Scientist: The starting design is a nanobody against the periplasmic divalent cation tolerance protein from Pseudomonadota.

Target: MHSQYIQLQVTVNDRKLAEQLIRALLQKRLIACGQCLPKMDSYYQWQGKIAIDEEYLLLLKTRRQHYQAAEQMIIKHHPYETPEIIATDIAVGHKAYLTWIQDET

Nanobody: QVQLQESGGGLVQAGGSLRLSCAVSGITSSKYVVYWYRQAPGKQRELVAIIFIEGVTEYADSAKGRFTISRDNTKNTVYLQMDNLKPEDTAVYYCNALAGRRNYWGQGTQVTVSS

Predicted structure:
């Protein structure tokens, strides 16, 4: 059973890029809301070693029906070859807030 | 290897124009963001303009209306057209490309605006 509401999680390596991605998605009404969290350390496997980079995590609220279009837009604007773009279901939420997500997307 | 080469700097009188170029080599795609920064003596480096992968642009307040950033993906070159130059625009101008997970810097080009 899948919620109609999802939160996308996207990482980027530059704050100005994060701002541009959020603005582009909002302008196309592919998301209702985006947060850019403070700079963080990302640890990951790369070419047989553990790499550490500074990144920003974006939290984006939208409806499930917009996932594919949002993903394509993020890919087009993202300098990574394989960017982190994943979604989780919003299992429950404040009714007025969820209605607002529907109204703004 | 990814390399950036700035050119087009020089001495110009106030009110004049210069066009800076940032030639990007060693990248096989157009998936890179380019930033122009400048640094005057004794000051911190400051952002001037950004051009994103899909061509959207952003400008610092000090550059709006006078500077134009553009890109030619067939030449892998980004330009900064600087019009109505002022003495306070005097600085070393640097381009920076964000490609993949890394930033690449040019060595800078001097712009000097005389009154």
């Amino acid at each position: 059973m899948h919620s109609q509401y999802i939160q996308l999680q996207v990482t980027v390596n530059d704050r100005k890029l994060a701002e541009q991605l959020i603005r582009a998605l909002l302008q196309k009404r592919l998301i209702a809301c985006g947060q850019c969290l403070p700079k963080m350390d990302s640890y990951y496997q790369w070419q047989g070693k553990i790499a550490i980079d500074e990144e920003y995590l974006l939290l984006l609220k939208t409806r499930r029906q917009h996932y594919q279009a949002a993903e394509q837009m993020i890919i087009k604007h993202h300098p990574y070859e394989t960017p982190e773009i994943i979604a989780t279901d919003i299992a429950v939420g404040h009714k007025a807030y969820l209605t607002w997500i529907q109204d703004e997307t | 290897q990814v390399q950036l080469q700035e050119s087009g700097g020089g001495l110009v009188q106030a009110g004049g124009s210069l066009r800076l170029s940032c030639a990007v080599s060693g990248i096989t795609s157009s998936k890179y963001v380019v930033y122009w920064y400048r640094q005057a003596p004794g000051k911190q480096r400051e952002l001037v303009a950004i051009i994103f992968i899909e061509g959207v642009t952003e400008y610092a307040d000090s550059a709006k209306g006078r500077f134009t950033i553009s890109r030619d993906n067939t030449k892998n070159t980004v330009y900064l057209q600087m019009d109505n130059l002022k003495p306070e625009d005097t600085a070393v101008y640097y381009c920076n490309a964000l490609a993949g997970r890394r930033n690449y810097w040019g060595q800078g080009t001097q712009v000097t605006v005389s009154s």

How does it sit?

Colleague: CDR1 touches target Asp14, Ile75 and His78. CDR2 lies against the target helices bearing Lys16 and Lys76, while CDR3 reaches target Asn13, Tyr44, Tyr80, Asp53 and Glu55. Numbering is sequential along each chain, without an antibody scheme. All structures and binding effects here are computed, and none has been tested experimentally.

Scientist: Binder Tyr35 rests against target Asp14 and hydrogen-bonds to it. Would Y35Q hurt predicted binding?

Colleague: Yes, it's predicted to hurt badly, and no reliable pose emerges. Glutamine can hydrogen-bond too, but probably lacks the ring's reach and packing surface.

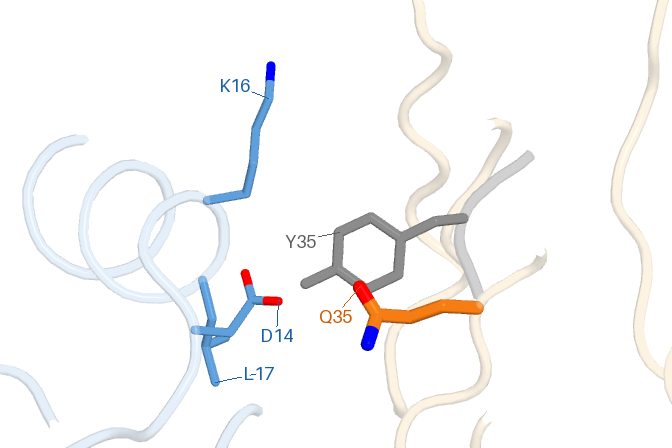
Y35Q near target Asp14, Lys16 and Leu17, with the old side chain gray, the new one orange and target residues blue. The close-ups each come from a single predicted structure, whose polar contacts are dashed; the text follows the consensus of the predictions, so the two can differ.

Scientist: Binder Ile50 leans on target Lys16, and Val56 grazes target Gln20. Does I50Y/V56T retain less modeled affinity?

Colleague: Yes, far less is predicted, with no dependable placement. Tyrosine may be too bulky there, but either substitution could be responsible.

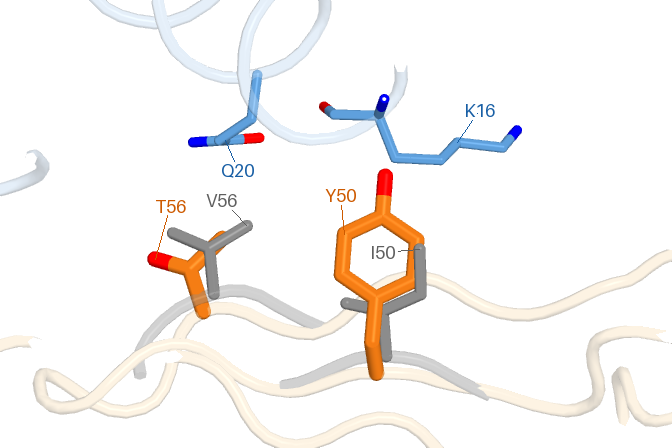
I50Y/V56T overlaid on the earlier pose, beside target Lys16 and Gln20.

Scientist: Binder Phe52 covers target Lys16, Leu17 and Gln20. Binder Arg101 meets target Tyr44 and Tyr80 and forms salt bridges with Asp53 and Glu55. Is F52S/R101Y expected to bind less well?

Colleague: Yes, much weaker binding is predicted. The pose is uncertain, plausibly because a packing ring and a paired charge disappear together.

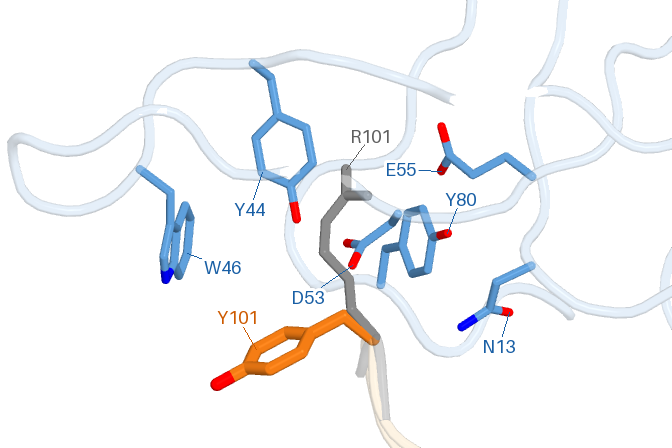
R101Y overlaid on the earlier pose, among target Tyr44, Asp53, Glu55 and Tyr80.

Scientist: Binder Lys31 hydrogen-bonds to the backbone of target Ile75 and His78. Would K31Y make the binder better?

Colleague: Probably not; it looks far worse, without a convincing modeled pose. Lysine's amino group likely suits the backbone carbonyls at this helix end.

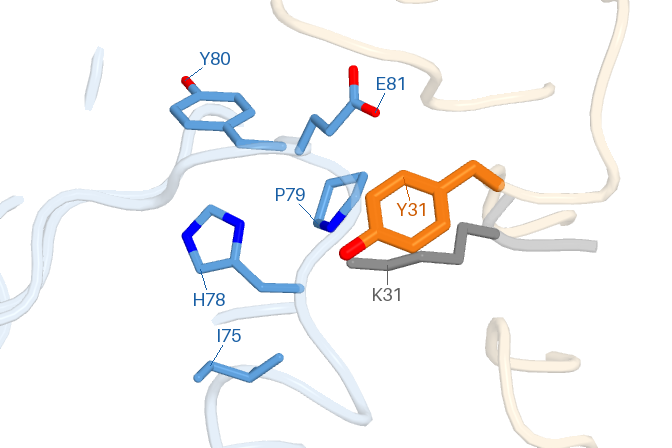
K31Y beside target Ile75, His78 and Pro79.

Scientist: Does predicted binding survive K31R/Y35P, which replaces that lysine and the tyrosine on target Asp14?

Colleague: No, it's expected to weaken sharply, and the placement is unresolved. Proline could disrupt the binder's strand, and arginine can't be judged separately.

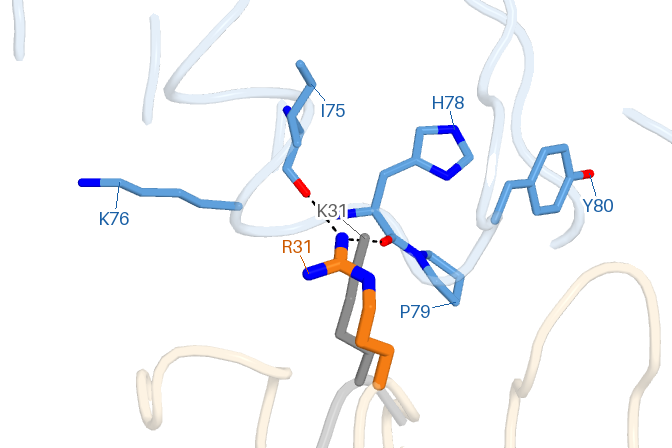
K31R beside target Ile75, His78 and Tyr80.

Scientist: Binder Glu54 lies against target Lys76 and His77, while Val56 brushes target Gln20. Would E54T/V56D hurt?

Colleague: No, it should help, actually, and this becomes the working design. Thr54 keeps the packing and Asp56 hydrogen-bonds to target Gln20, though binder Glu58 stops packing against target Lys16. Giving an amide a polar partner may explain the gain, but neither substitution is isolated.

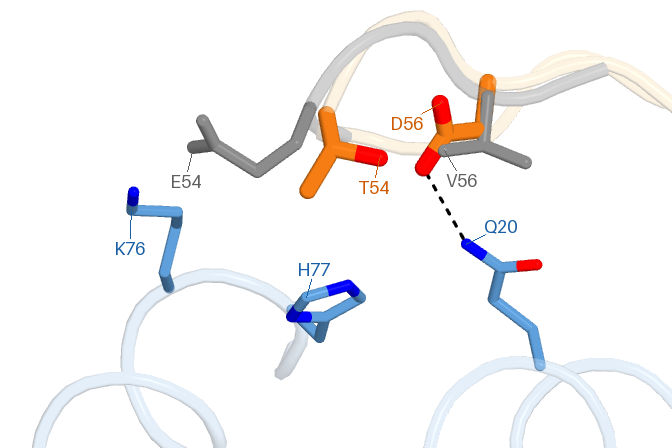
E54T/V56D with target Gln20, Lys76 and His77.

Scientist: Binder Ile50 and Phe52 both press on the target's Lys16 helix. Does I50E/F52Q retain less predicted affinity than the working design?

Colleague: Yes, much less is expected, with no trustworthy pose. An acid near lysine sounds attractive, but lysine's hydrocarbon stem and neighboring target Leu17 may prefer nonpolar cover.

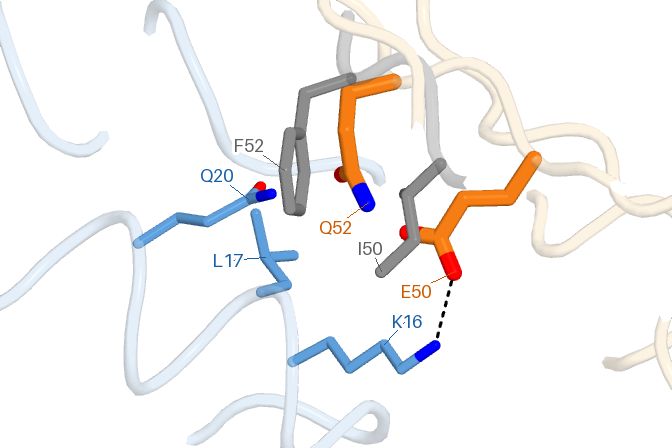
I50E/F52Q facing target Lys16, Leu17 and Gln20.

Scientist: F52S/I53V replaces that same ring and binder Ile53, which touches target Pro79. Is it expected to bind less well?

Colleague: Yes, a large loss is predicted. Val53 still reaches Pro79, but Ser52 only skims target Leu17 and Gln20. Despite new contacts from binder Val33 and Arg102, hydrogen bonds to target Gln20 and Asn13 vanish. Two smaller side chains together may leave the fit too loose.

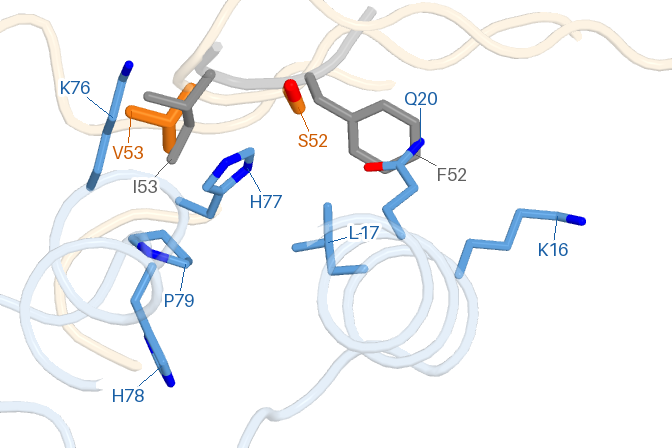
F52S/I53V with target Leu17, Gln20 and Pro79.

Scientist: Binder Lys31 now touches target Pro79 and hydrogen-bonds to the backbone of His78 and Tyr80, while binder Gly100's backbone bonds to target Asn13. Would K31I/G100S improve the binder?

Colleague: Probably not; it looks far worse, with no settled pose. Isoleucine's side chain can't donate hydrogen bonds, and serine may restrict a turn that glycine allows. Either could matter.

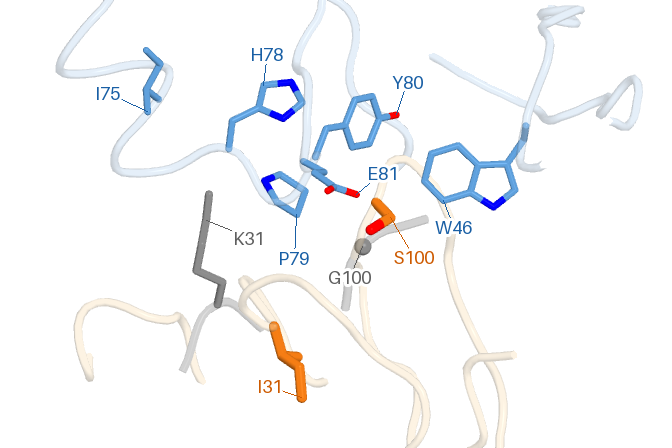
K31I/G100S near target Trp46, His78, Pro79 and Tyr80.

Scientist: Does modeled binding survive I53N, where the binder's isoleucine meets target Pro79?

Colleague: No, it's predicted to weaken greatly. Asn53 hydrogen-bonds to the backbone of target Lys76, which apparently can't repay the lost nonpolar contact with proline.

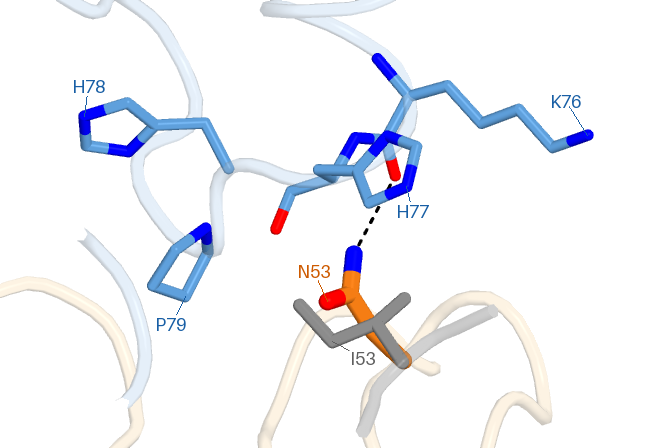
I53N beside target Lys76 and Pro79.

Scientist: Binder Arg101 pairs with target Asp53 and Glu55, lies against Tyr44 and Tyr80, and now hydrogen-bonds to Tyr80 too. Would R101T hurt?

Colleague: Yes, it's predicted to hurt severely. Thr101 keeps only the packing against target Tyr80. A short, neutral side chain presumably leaves both acids without a partner.

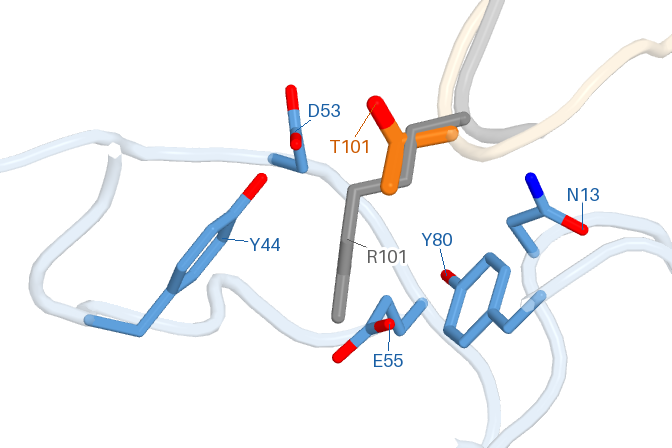
R101T among target Tyr44, Asp53, Glu55 and Tyr80.

Scientist: At that same site, does R101I retain less computed affinity?

Colleague: Yes, far less is predicted. Ile101 also touches only target Tyr80, so nonpolar bulk seems no replacement for arginine's reach and charge.

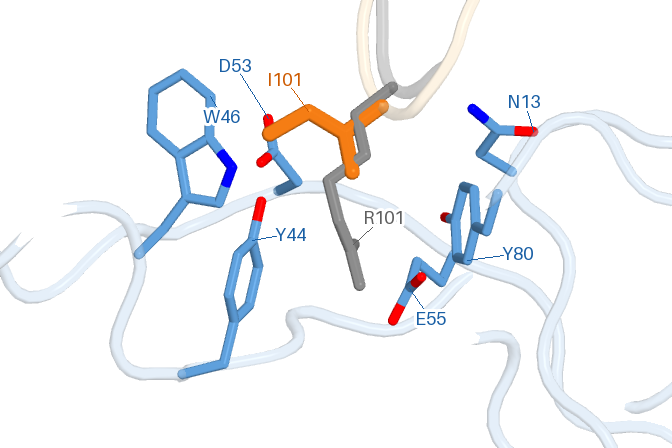
R101I near target Tyr44, Asp53, Glu55 and Tyr80.

Scientist: Binder Asn103 has no consistent contact with the target. Is N103R expected to bind less well?

Colleague: No, better binding is predicted, and it joins the working design. Arg103 forms a salt bridge with target Asp14, and binder Glu58 again rests against target Lys16. The longer, positive side chain likely helps by reaching an acid that asparagine couldn't.

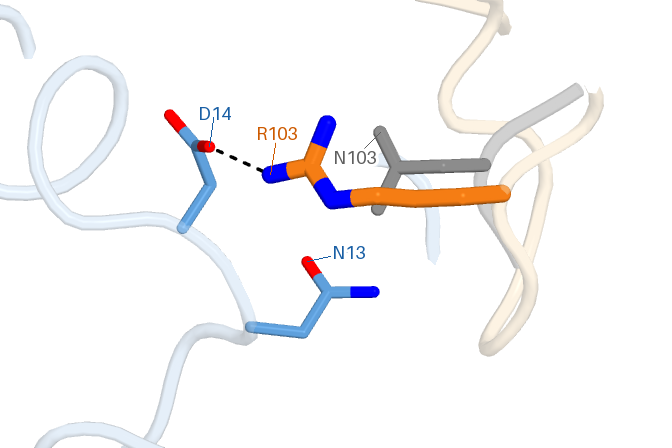
N103R beside target Asn13 and Asp14.

Scientist: Binder Tyr35 still bonds to target Asp14. Binder Thr54 touches target Lys76 and His77 and now hydrogen-bonds to Gln20. Would Y35E/T54L make the binder better?

Colleague: Probably not; it looks much worse. Glu35 puts a negative charge beside target Asp14, Leu54 keeps the packing without the hydrogen bond, and binder Glu58 loses its packing again. Repulsion and lost hydrogen bonds may both contribute.

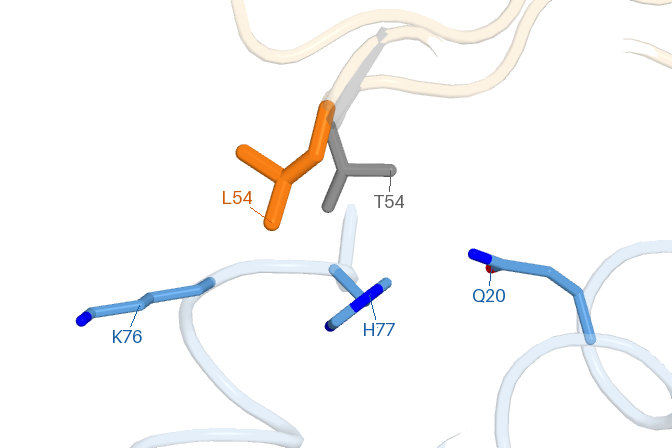
T54L with target Gln20, Lys76 and His77.

Scientist: Binder Asp56 hydrogen-bonds to target Gln20, and Leu98 nestles against target Asn13, Asp14 and Pro79. Does predicted binding survive D56Y/L98T intact?

Colleague: No, it's expected to fall steeply, and the binder shifts. Tyr56 meets target His77, while Thr98 bonds to target Asn13 and touches Tyr80. Other contacts form, but probably can't offset those that binder Lys31, Tyr35 and Ile50 lose.

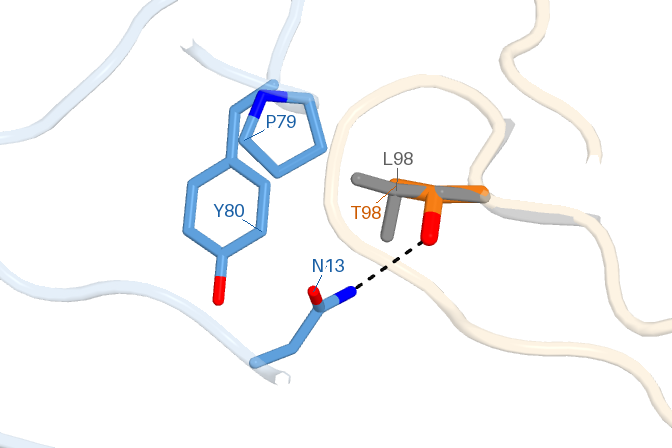
L98T near target Asn13, Pro79 and Tyr80, with the old binder overlaid on the new pose.

Scientist: Would L98F alone, at that same leucine, hurt?

Colleague: Yes, it's predicted to hurt, though less drastically. Phe98 keeps target Asn13 and Asp14 but loses Pro79, while binder Tyr35 gains contact with target Lys16. The flat ring may fit this spot less well than leucine.

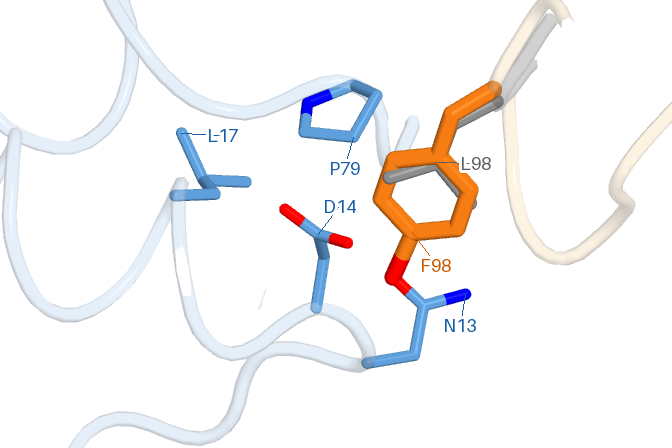
L98F beside target Asn13, Asp14 and Pro79.

Scientist: Binder Val33 makes no lasting contact. Binder Glu58 packs and pairs with target Lys16, near target Glu19. Does V33I/E58D retain less modeled affinity?

Colleague: No, it's predicted to hold more, and both enter the working design. Ile33 reaches target Leu17, while Asp58 keeps the salt bridge without crowding Glu19. Binder Asp56 and Arg101 also gain contacts. Added packing and reduced repulsion are both plausible causes.

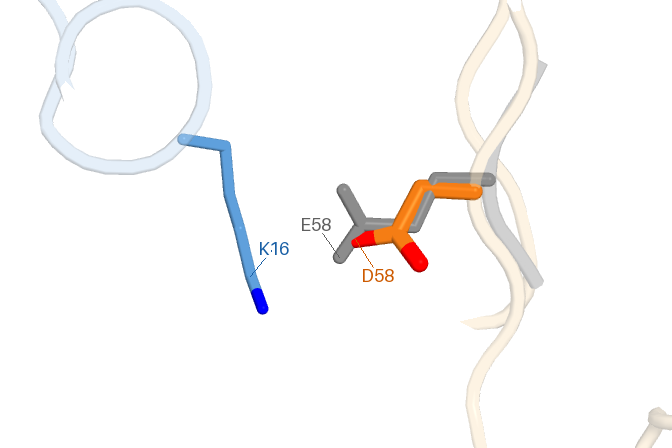
E58D facing target Lys16.

Scientist: Binder Phe52 still covers target Lys16, Leu17 and Gln20. Is F52V expected to bind less well?

Colleague: Yes, a large drop is predicted. Val52 merely grazes target Gln20 and His77. Binder Ile33 picks up target Pro79, but binder Lys31 and Asp56 lose hydrogen bonds, suggesting the ring also steadies its neighbors.

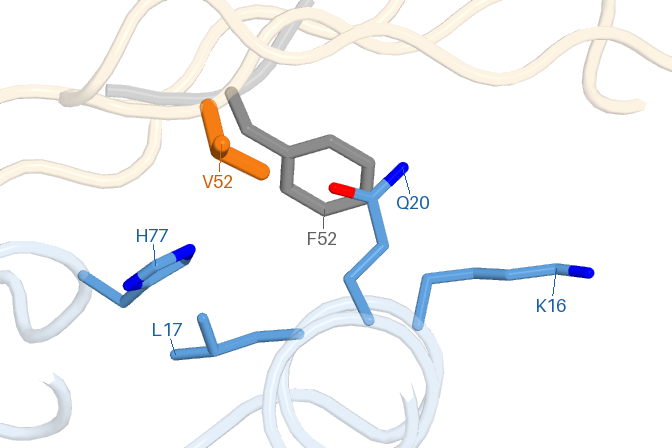
F52V with target Lys16, Leu17, Gln20 and His77.

Scientist: Binder Leu98 touches target Asn13 and Asp14, and Arg101 holds the target's two acids and two tyrosines. Would L98N/R101S make the binder better?

Colleague: Probably not; this round looks worse. Asn98 bonds to target Asn13 and touches Pro79, while Ser101 keeps only target Tyr80. Binder Arg103 gains a hydrogen bond to Asn13 as binder Gly100 loses one. The new contacts seemingly can't replace the salt bridges.

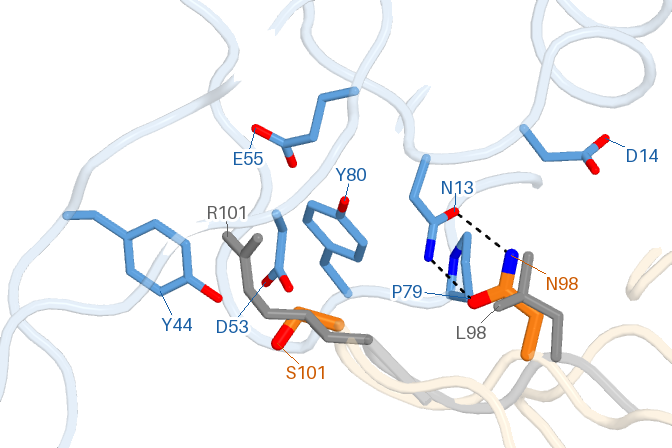
L98N/R101S among target Asn13, Asp53, Glu55, Pro79 and Tyr80.

Scientist: Which design comes out best?

Colleague: The one carrying V33I/E54T/V56D/E58D/N103R. It is predicted to be far better than the start, with a confidently modeled interface.

Final design: QVQLQESGGGLVQAGGSLRLSCAVSGITSSKYIVYWYRQAPGKQRELVAIIFITGDTDYADSAKGRFTISRDNTKNTVYLQMDNLKPEDTAVYYCNALAGRRRYWGQGTQVTVSS

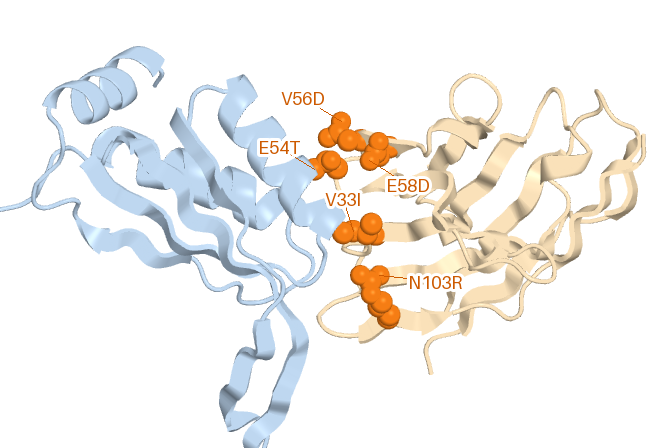
The final complex, with the target pale blue, the binder pale orange and side chains differing from the start as orange spheres.

Scientist: So what does this target want from a binder?

Colleague: The predictions favor a nonpolar center, with binder Phe52's ring, Ile50 and Ile33 over target Lys16 and Leu17, binder Ile53 on target Pro79, and binder Leu98 beside target Asn13. Around it they favor long positive side chains: Arg101 for target Asp53 and Glu55, Arg103 for target Asp14, and Lys31 for the target backbone near His78. Binder Tyr35 suits Asp14 as a hydrogen-bonding ring, and Gly100 bonds through its backbone. Short polar residues at binder 54, 56 and 58 fit the edge, though none is tested alone. The predictions disfavor shrinking Phe52 or Arg101, making position 53 polar, replacing Lys31 or Tyr35 with side chains that can't keep their hydrogen bonds, and probably placing an acid beside target Asp14.